Editing an antibody against archaeal Rpo4

Our target was Rpo4, a subunit of the DNA-directed RNA polymerase of Archaea. Its site combined a leucine-rich helical surface with loops bearing charged and aromatic side chains.

Here is the target sequence: MIGKRVLSQEPVTLAEVKELTEAREKEGELTYEQTLTMDYCNKFAKLDKKKAEELIAEVEGLEKLSRRHAISLSDLLPSNADEIKLLFSKEHFVLSDEEISKLLDIVGKYKG

We began with this antibody Fv: VH: QVQLVQSGGGLVKPGGSLRLSCAASGFNLRNSAISWIRQAPGKGLEWVSDIIALFGLIEYADFVKGRLTISRDNVKNSMYLHMNSLRVEDTAVYYCARSQQLDTVWGQGTLVTVSA VL: EIVMTQSPGTLSLSPGETATLSCRASQMVNKYSVAWYQQRRGQAPRLLIYGASNRYTDTPDRFRGSGSGTDFILTISRLEPEDFAVYYCQYVDFLGETFGQGTKLEIK

Predicted starting complex, target first:
Amino acid sequence: MIGKRVLSQEPVTLAEVKELTEAREKEGELTYEQTLTMDYCNKFAKLDKKKAEELIAEVEGLEKLSRRHAISLSDLLPSNADEIKLLFSKEHFVLSDEEISKLLDIVGKYKG
Amino acid sequence: QVQLVQSGGGLVKPGGSLRLSCAASGFNLRNSAISWIRQAPGKGLEWVSDIIALFGLIEYADFVKGRLTISRDNVKNSMYLHMNSLRVEDTAVYYCARSQQLDTVWGQGTLVTVSA
Amino acid sequence: EIVMTQSPGTLSLSPGETATLSCRASQMVNKYSVAWYQQRRGQAPRLLIYGASNRYTDTPDRFRGSGSGTDFILTISRLEPEDFAVYYCQYVDFLGETFGQGTKLEIK
């Protein structure tokens, strides 16, 4: 699935998918599906891998959140409290106003 | 009033296709997290798919991989579950449900019967 | 892959009694990701308990959730006629959602 985060034991960011796809292109011609993946990542991968990992490390400091949550924040960079609430709407926990504000502050460091 | 109204079920033969509809009123599907959950007759609940349309996030259970797709009509505020290559074991009531910060709403369910 | 196993499969009790329903995860899980649902005959499920122990809106105080790690319990005190239904535990994470197989609470 193009643009889908990998739902496995070892998920990756869009930034990492972009980097892998660019490396593959340097080795040879991309398939049609690989070209679609590259186009998607060029449009929607918002952070380079280094910045994505920095954001992930900051987010993992919150007790309720895992690396998978942090990857979602890195890929999507939500702009406001409502988007954060929506991103975590399926969880059986509720983020406090303080936790949401902290996440917005963290994400805000990486928005250009 | 927040509501999900379902339609599109029925009887199909194995290998056939069906489209289930989930229409929302009182809220916008684009800005909502939706789950599809099924229940075979006399059996328990089984998760099928999650979607957050605003972010383009879609997840499917392993047993339906490659056979289901989801589409959305913003004008009708409706979501569609396209089911292909149906098997007898796909016979179930299919629910769509919204979860929004623990605020949950369930559709009434749609029966899909797959039999020869 | 996490499996949620409920016991008993069927529990037969009378109104006024106390029901104890068990849900066991195949490995340690975050209790913040555990919920309980009620499904009355012919109806869609409804959320009762979230975060293992928090009552959802309009859940009567006779419903009590507890547990952590691998073992989760739903206790229903002073059973009312409307409480005779099927109960499901659920675990949710980014990989998807997992329901237990259900416990049917039926009138003796």

Nothing here was measured; every structure and every effect is a prediction. Numbering runs sequentially along each chain, and antibody residues are always marked heavy or light.

At the start, the heavy chain covered target L76, L86 and L87, heavy D50 formed a salt bridge with target K90, and the light chain gathered around target H92. Each variant was compared with the parent, the best design up to that point.

1. We began with heavy S32Y + light Y50H. The serine had grazed target L86, and the tyrosine target H92. Given these edits, the variant was expected to equal the parent in binding, and the parent stayed. Light H50 packed against target H92 and hydrogen-bonded to its backbone, while heavy Y32 remained peripheral. The added contacts apparently brought no net benefit.

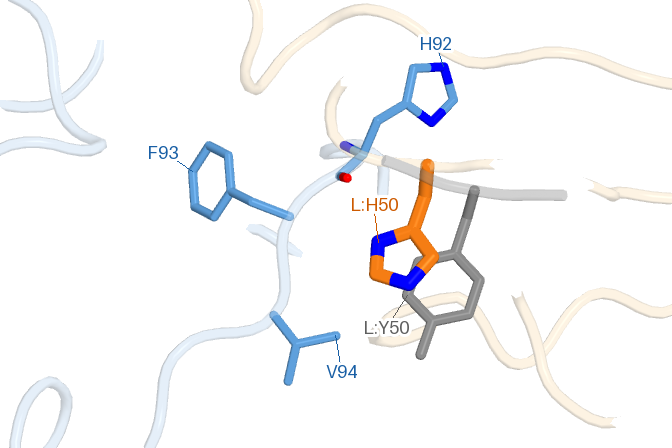
Light Y50H is shown with the old side chain in gray, the new one in orange, and target H92, F93 and V94 in blue. In every panel, a dashed line is a polar contact in that particular model; only those that persist from model to model count as bonds in the text.

2. Next came heavy F55I + light S33N. The phenylalanine had rested on target L76, E83, L86 and L87, while the serine brushed target H92. Predicted binding deteriorated, and the pair was dropped. No reliable pose emerged. Isoleucine, branched close to the backbone, may have fitted the leucine patch poorly, but either edit could have been responsible.

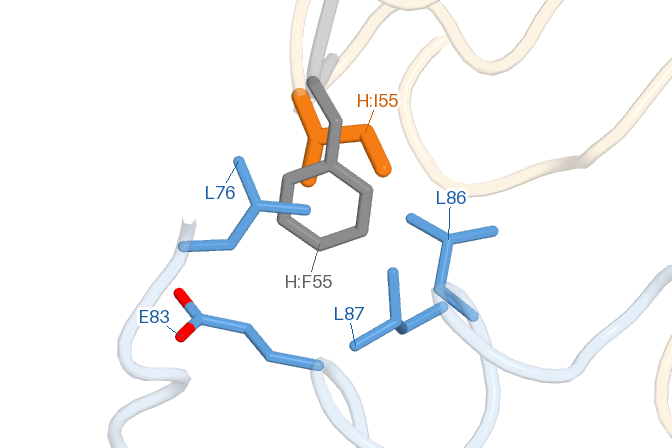
Heavy F55I is shown with target L76, E83, L86 and L87.

3. Light V92W replaced a valine that lay against target H92. When modeled, it appeared to impair binding, so the valine stayed. The tryptophan met target K90 and E91 instead, which suggests that its large ring could not fit the space beside the histidine.

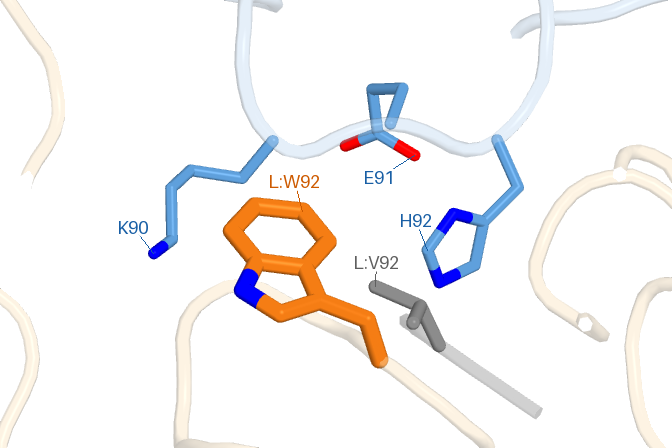
Light V92W appears beside target K90, E91 and H92.

4. Heavy E59S changed a glutamate that had no lasting contact with the target. This variant was expected to match the parent in binding and was set aside. The serine found no steady partner either, so the negative charge here probably mattered little.

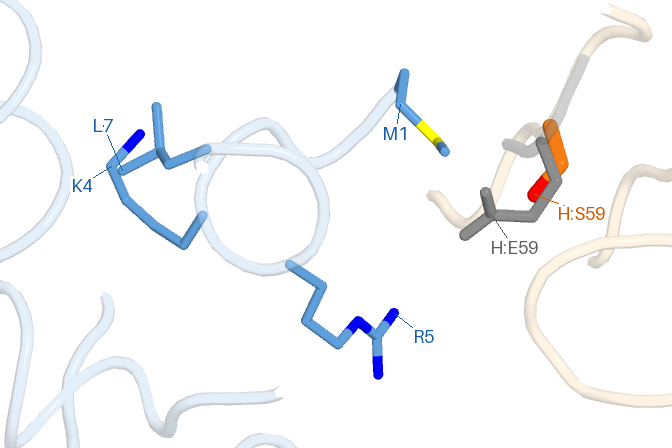
Heavy E59S is drawn with target M1, K4, R5 and L7.

5. Heavy F55L replaced the ring lying across target L76, E83, L86 and L87. Computed binding held steady, and the parent was retained. Leucine reached the same residues. We can infer that this patch needed a suitably shaped hydrophobic side chain, though not necessarily an aromatic one.

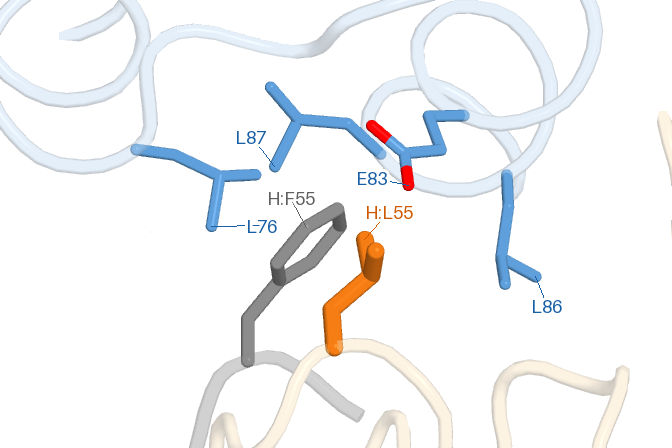
Heavy F55L appears with target L76, E83, L86 and L87.

6. Heavy S32L + heavy S99A changed two serines, the first skimming target L86 and the second target S89 and K90. In the model, the pair appeared to weaken binding and was discarded. Heavy L32 still hardly reached the target, while heavy A99 packed against target K90 and made a backbone hydrogen bond to target S89. These contacts did not explain the loss.

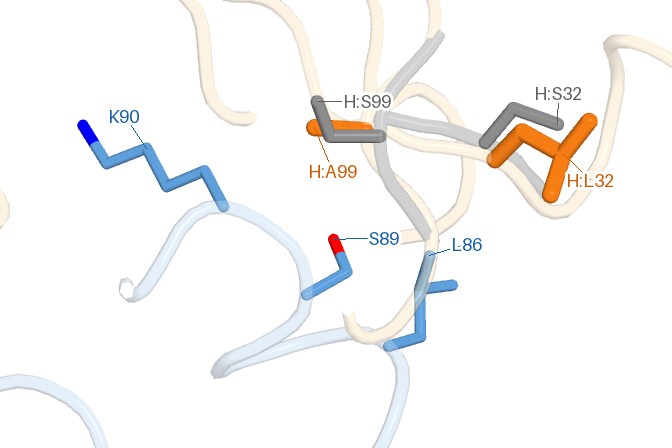
Heavy S32L + heavy S99A is shown with target L86, S89 and K90.

7. Heavy I52F put a ring in place of the isoleucine seated on target L86 and L87. Given this edit, the variant was expected to fall short of the parent in binding, and it went no further. The complex could not be placed with confidence. Perhaps phenylalanine was too bulky here, even though it preserved the hydrophobic character.

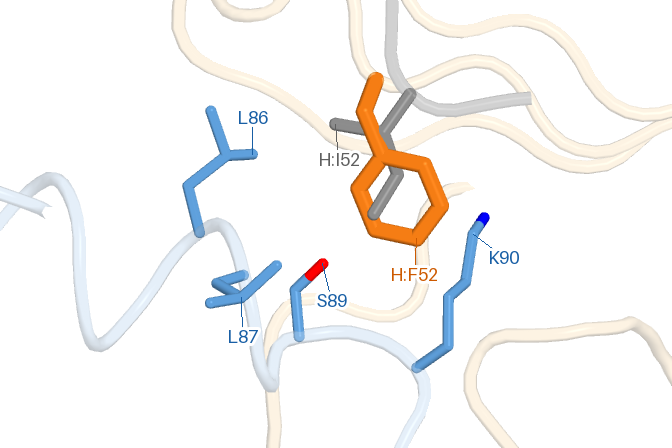
Heavy I52F is drawn beside target L86, L87, S89 and K90.

8. Light Y32S + light F94P removed rings that had touched target F93 and R68, respectively. Predicted binding stayed level with the parent's, and neither edit was kept. The serine still met target F93, and the proline lay against target R68 and H69. Neither ring seemed essential in this parent, perhaps because the smaller residues maintained contact.

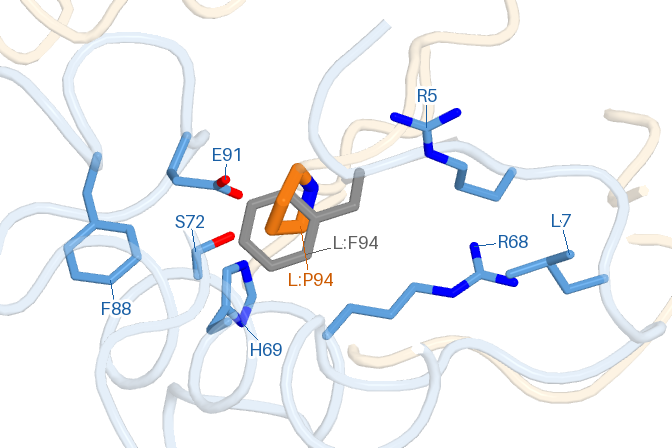
Light F94P appears among target residues including R68, H69, S72 and F88.

9. In heavy I34G + heavy L57F, the original isoleucine had just reached target K90, and the leucine target L76 and L87. The modeled pair appeared to leave binding unaffected, so the parent stood. The phenylalanine settled onto those target leucines, while the glycine had no stable contact. A gain and a loss may have canceled, or both edits may have mattered little.

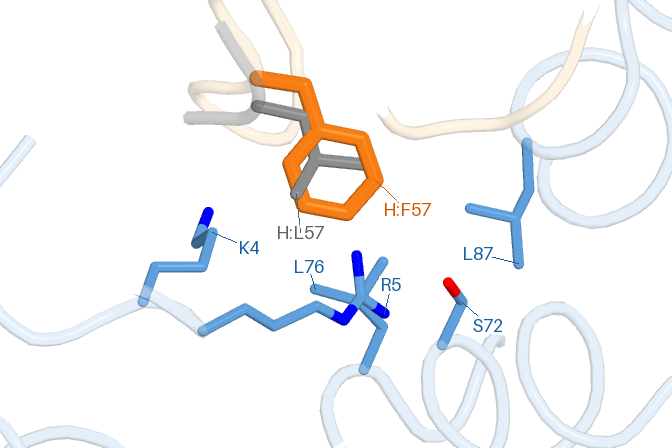
Heavy L57F is shown with target residues including S72, L76 and L87.

10. Then came heavy L57R + heavy L102F. The first leucine had skirted target L76 and L87, and the second had pressed against target H92 and V94. Computed binding declined, and both leucines stayed. Without a dependable pose, we can only guess why: a charge beside the hydrophobic patch, a ring crowding the target loop, or both.

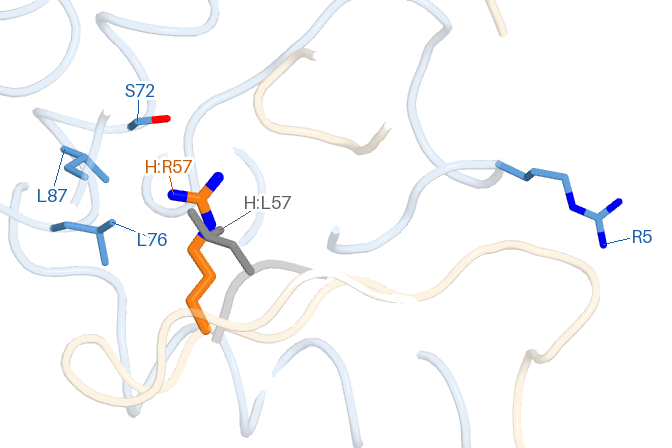
Heavy L57R is drawn with target R5, S72, L76 and L87.

11. Heavy Q100L + light Y32L replaced a glutamine in marginal contact with target L86 and S89, and the tyrosine on target F93. The variant was expected to bind about as well as the parent and was not adopted. Heavy L100 met target K85, and light L32 met target K64 and F93. Leucine can lean on a lysine's hydrocarbon stem, but such packing seemingly added little here.

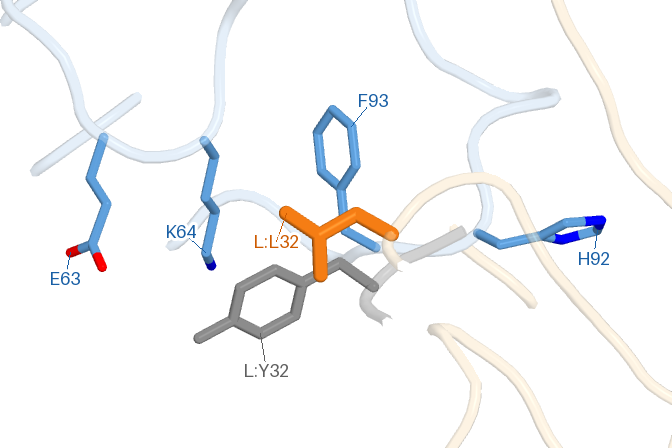
Light Y32L appears beside target E63, K64, H92 and F93.

12. Heavy I34D + light L95H changed the isoleucine that grazed target K90 and a leucine with no steady target partner. When modeled, the pair appeared to enhance binding, and this variant became the parent. Heavy D34 hydrogen-bonded to target K90 through its backbone, light H95 packed against target R68, and light Y32 gained contact with target E63 and K64. The new bond may have helped secure target K90, but the two edits' contributions could not be separated.

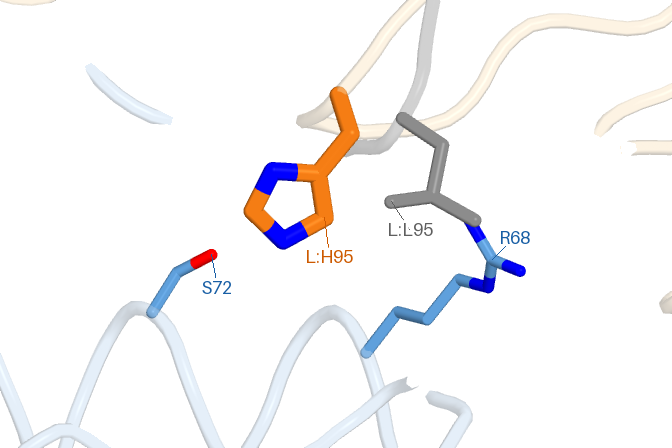
Light L95H is shown with target R68 and S72, with the old binder laid onto the new pose.

13. Light V92T + light H95L replaced the valine against target H92 and returned the histidine on target R68 to leucine. Predicted binding improved greatly, giving us a new parent that still carried heavy D34. The threonine kept the contact with target H92, while the leucine only brushed target R68 and K90. New hydrogen bonds joined light N30 to the backbone of target E63, light D93 to target S66, and the backbone of light F94 to target E91. Unlike tryptophan, threonine is about valine's size, and its hydroxyl may have helped the loop settle, though it was never tested alone. The histidine, at least, was dispensable here.

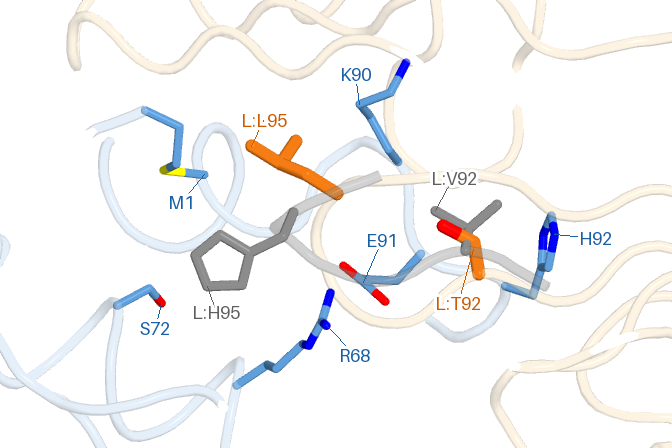
Light V92T + light H95L appears with target residues including R68, K90, E91 and H92.

14. Heavy L54Y changed a leucine that rested on target L86. Given this edit, the variant was expected to surpass the parent in binding, and it was carried forward. The tyrosine kept that contact, extended its packing to target E83 and hydrogen-bonded to the glutamate. A ring tipped with a hydroxyl probably suited this border between hydrophobic and charged surface.

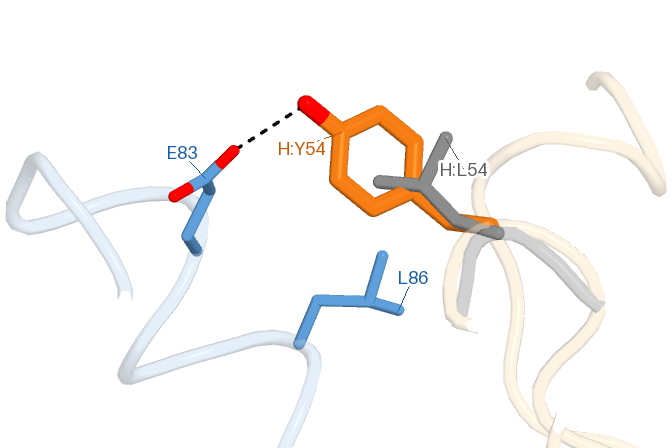
Heavy L54Y is drawn beside target E83 and L86.

15. Heavy I52L + heavy Y54M replaced the isoleucine on target L86 and L87 and the tyrosine on target E83 and L86. In the model, these edits appeared to impair binding, and neither was kept. The leucine touched target L87 and K90, giving up L86, while the methionine preserved the tyrosine's packing without its hydrogen bond. The shifted packing, the missing bond or both could account for the decline.

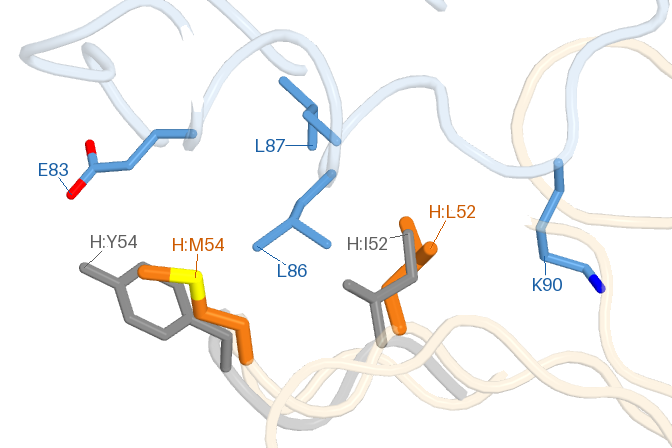
Heavy I52L + heavy Y54M is shown with target E83, L86, L87 and K90.

16. In heavy Q101N + light S33G, the old glutamine had hydrogen-bonded to the backbones of target K85 and S89, and the serine had grazed target H92. Computed binding held steady, so the parent remained. The shorter asparagine lost the bond to target K85 but kept the backbone-to-backbone bond with target S89 and packed against that residue, perhaps in compensation. The glycine stayed at the fringe of target H92.

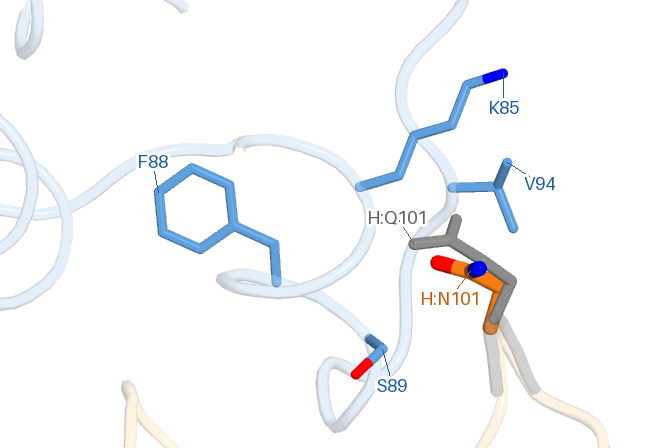
Heavy Q101N appears with target K85, F88, S89 and V94.

17. Light S33G, on its own, removed the serine side chain at the edge of target H92. The variant was expected to equal the parent in binding and was not taken up. Glycine made similarly faint contact, suggesting that the serine's hydroxyl contributed little.

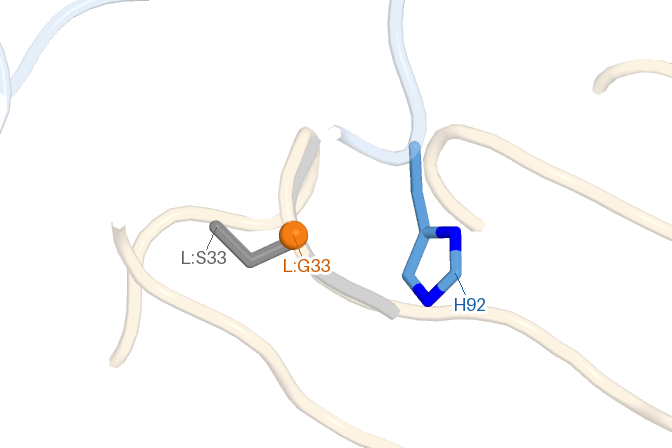
Light S33G is drawn beside target H92.

The best design was therefore variant 14, carrying heavy I34D + heavy L54Y + light V92T. It was predicted to bind far better than the starting antibody, and its interface was modeled with confidence.

Here is its sequence: VH: QVQLVQSGGGLVKPGGSLRLSCAASGFNLRNSADSWIRQAPGKGLEWVSDIIAYFGLIEYADFVKGRLTISRDNVKNSMYLHMNSLRVEDTAVYYCARSQQLDTVWGQGTLVTVSA VL: EIVMTQSPGTLSLSPGETATLSCRASQMVNKYSVAWYQQRRGQAPRLLIYGASNRYTDTPDRFRGSGSGTDFILTISRLEPEDFAVYYCQYTDFLGETFGQGTKLEIK

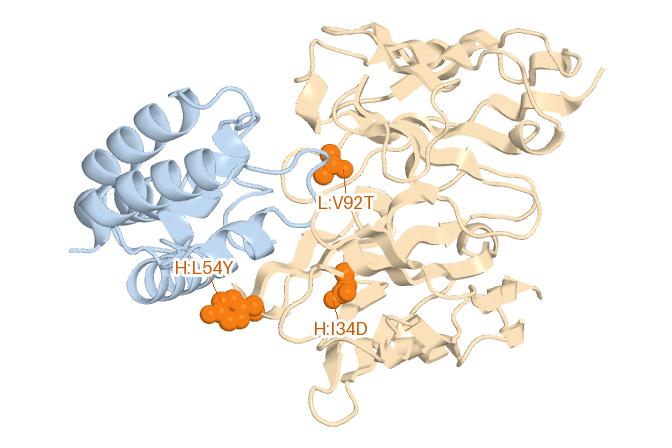
The whole final complex is shown with the target in pale blue, the binder in pale orange, and side chains that differ from the start as orange spheres.

So what does this target want from a binder? Over target L76, L86 and L87, the predictions favored hydrophobic side chains of fitting shape: isoleucine at heavy 52, and phenylalanine or leucine at heavy 55. At the rim, they favored tyrosine at heavy 54, which could both pack and hydrogen-bond to target E83.

Around target K90, the favored design offered salt bridges from heavy D50 and light E97, with small residues at heavy 33 and 99 alongside. It enclosed target H92 with heavy L102 and light A35, Y50 and T92, adding hydrogen bonds from light Q90 and the backbone of light G51. A compact residue, preferably threonine, seemed to suit light 92. Light N30, Y32, D93 and F94 extended the hydrogen bonding toward target E63, S66 and H69. Several of these positions were never varied, so their roles rest on the modeled structure alone.

The predictions argued against tryptophan at light 92 and phenylalanine at heavy 52. Less certainly, because the edits came in pairs, they also discouraged isoleucine at heavy 55, arginine at heavy 57 and phenylalanine at heavy 102. Extra contact alone often brought nothing; what they favored was close fit, with polar groups placed where the target could answer them.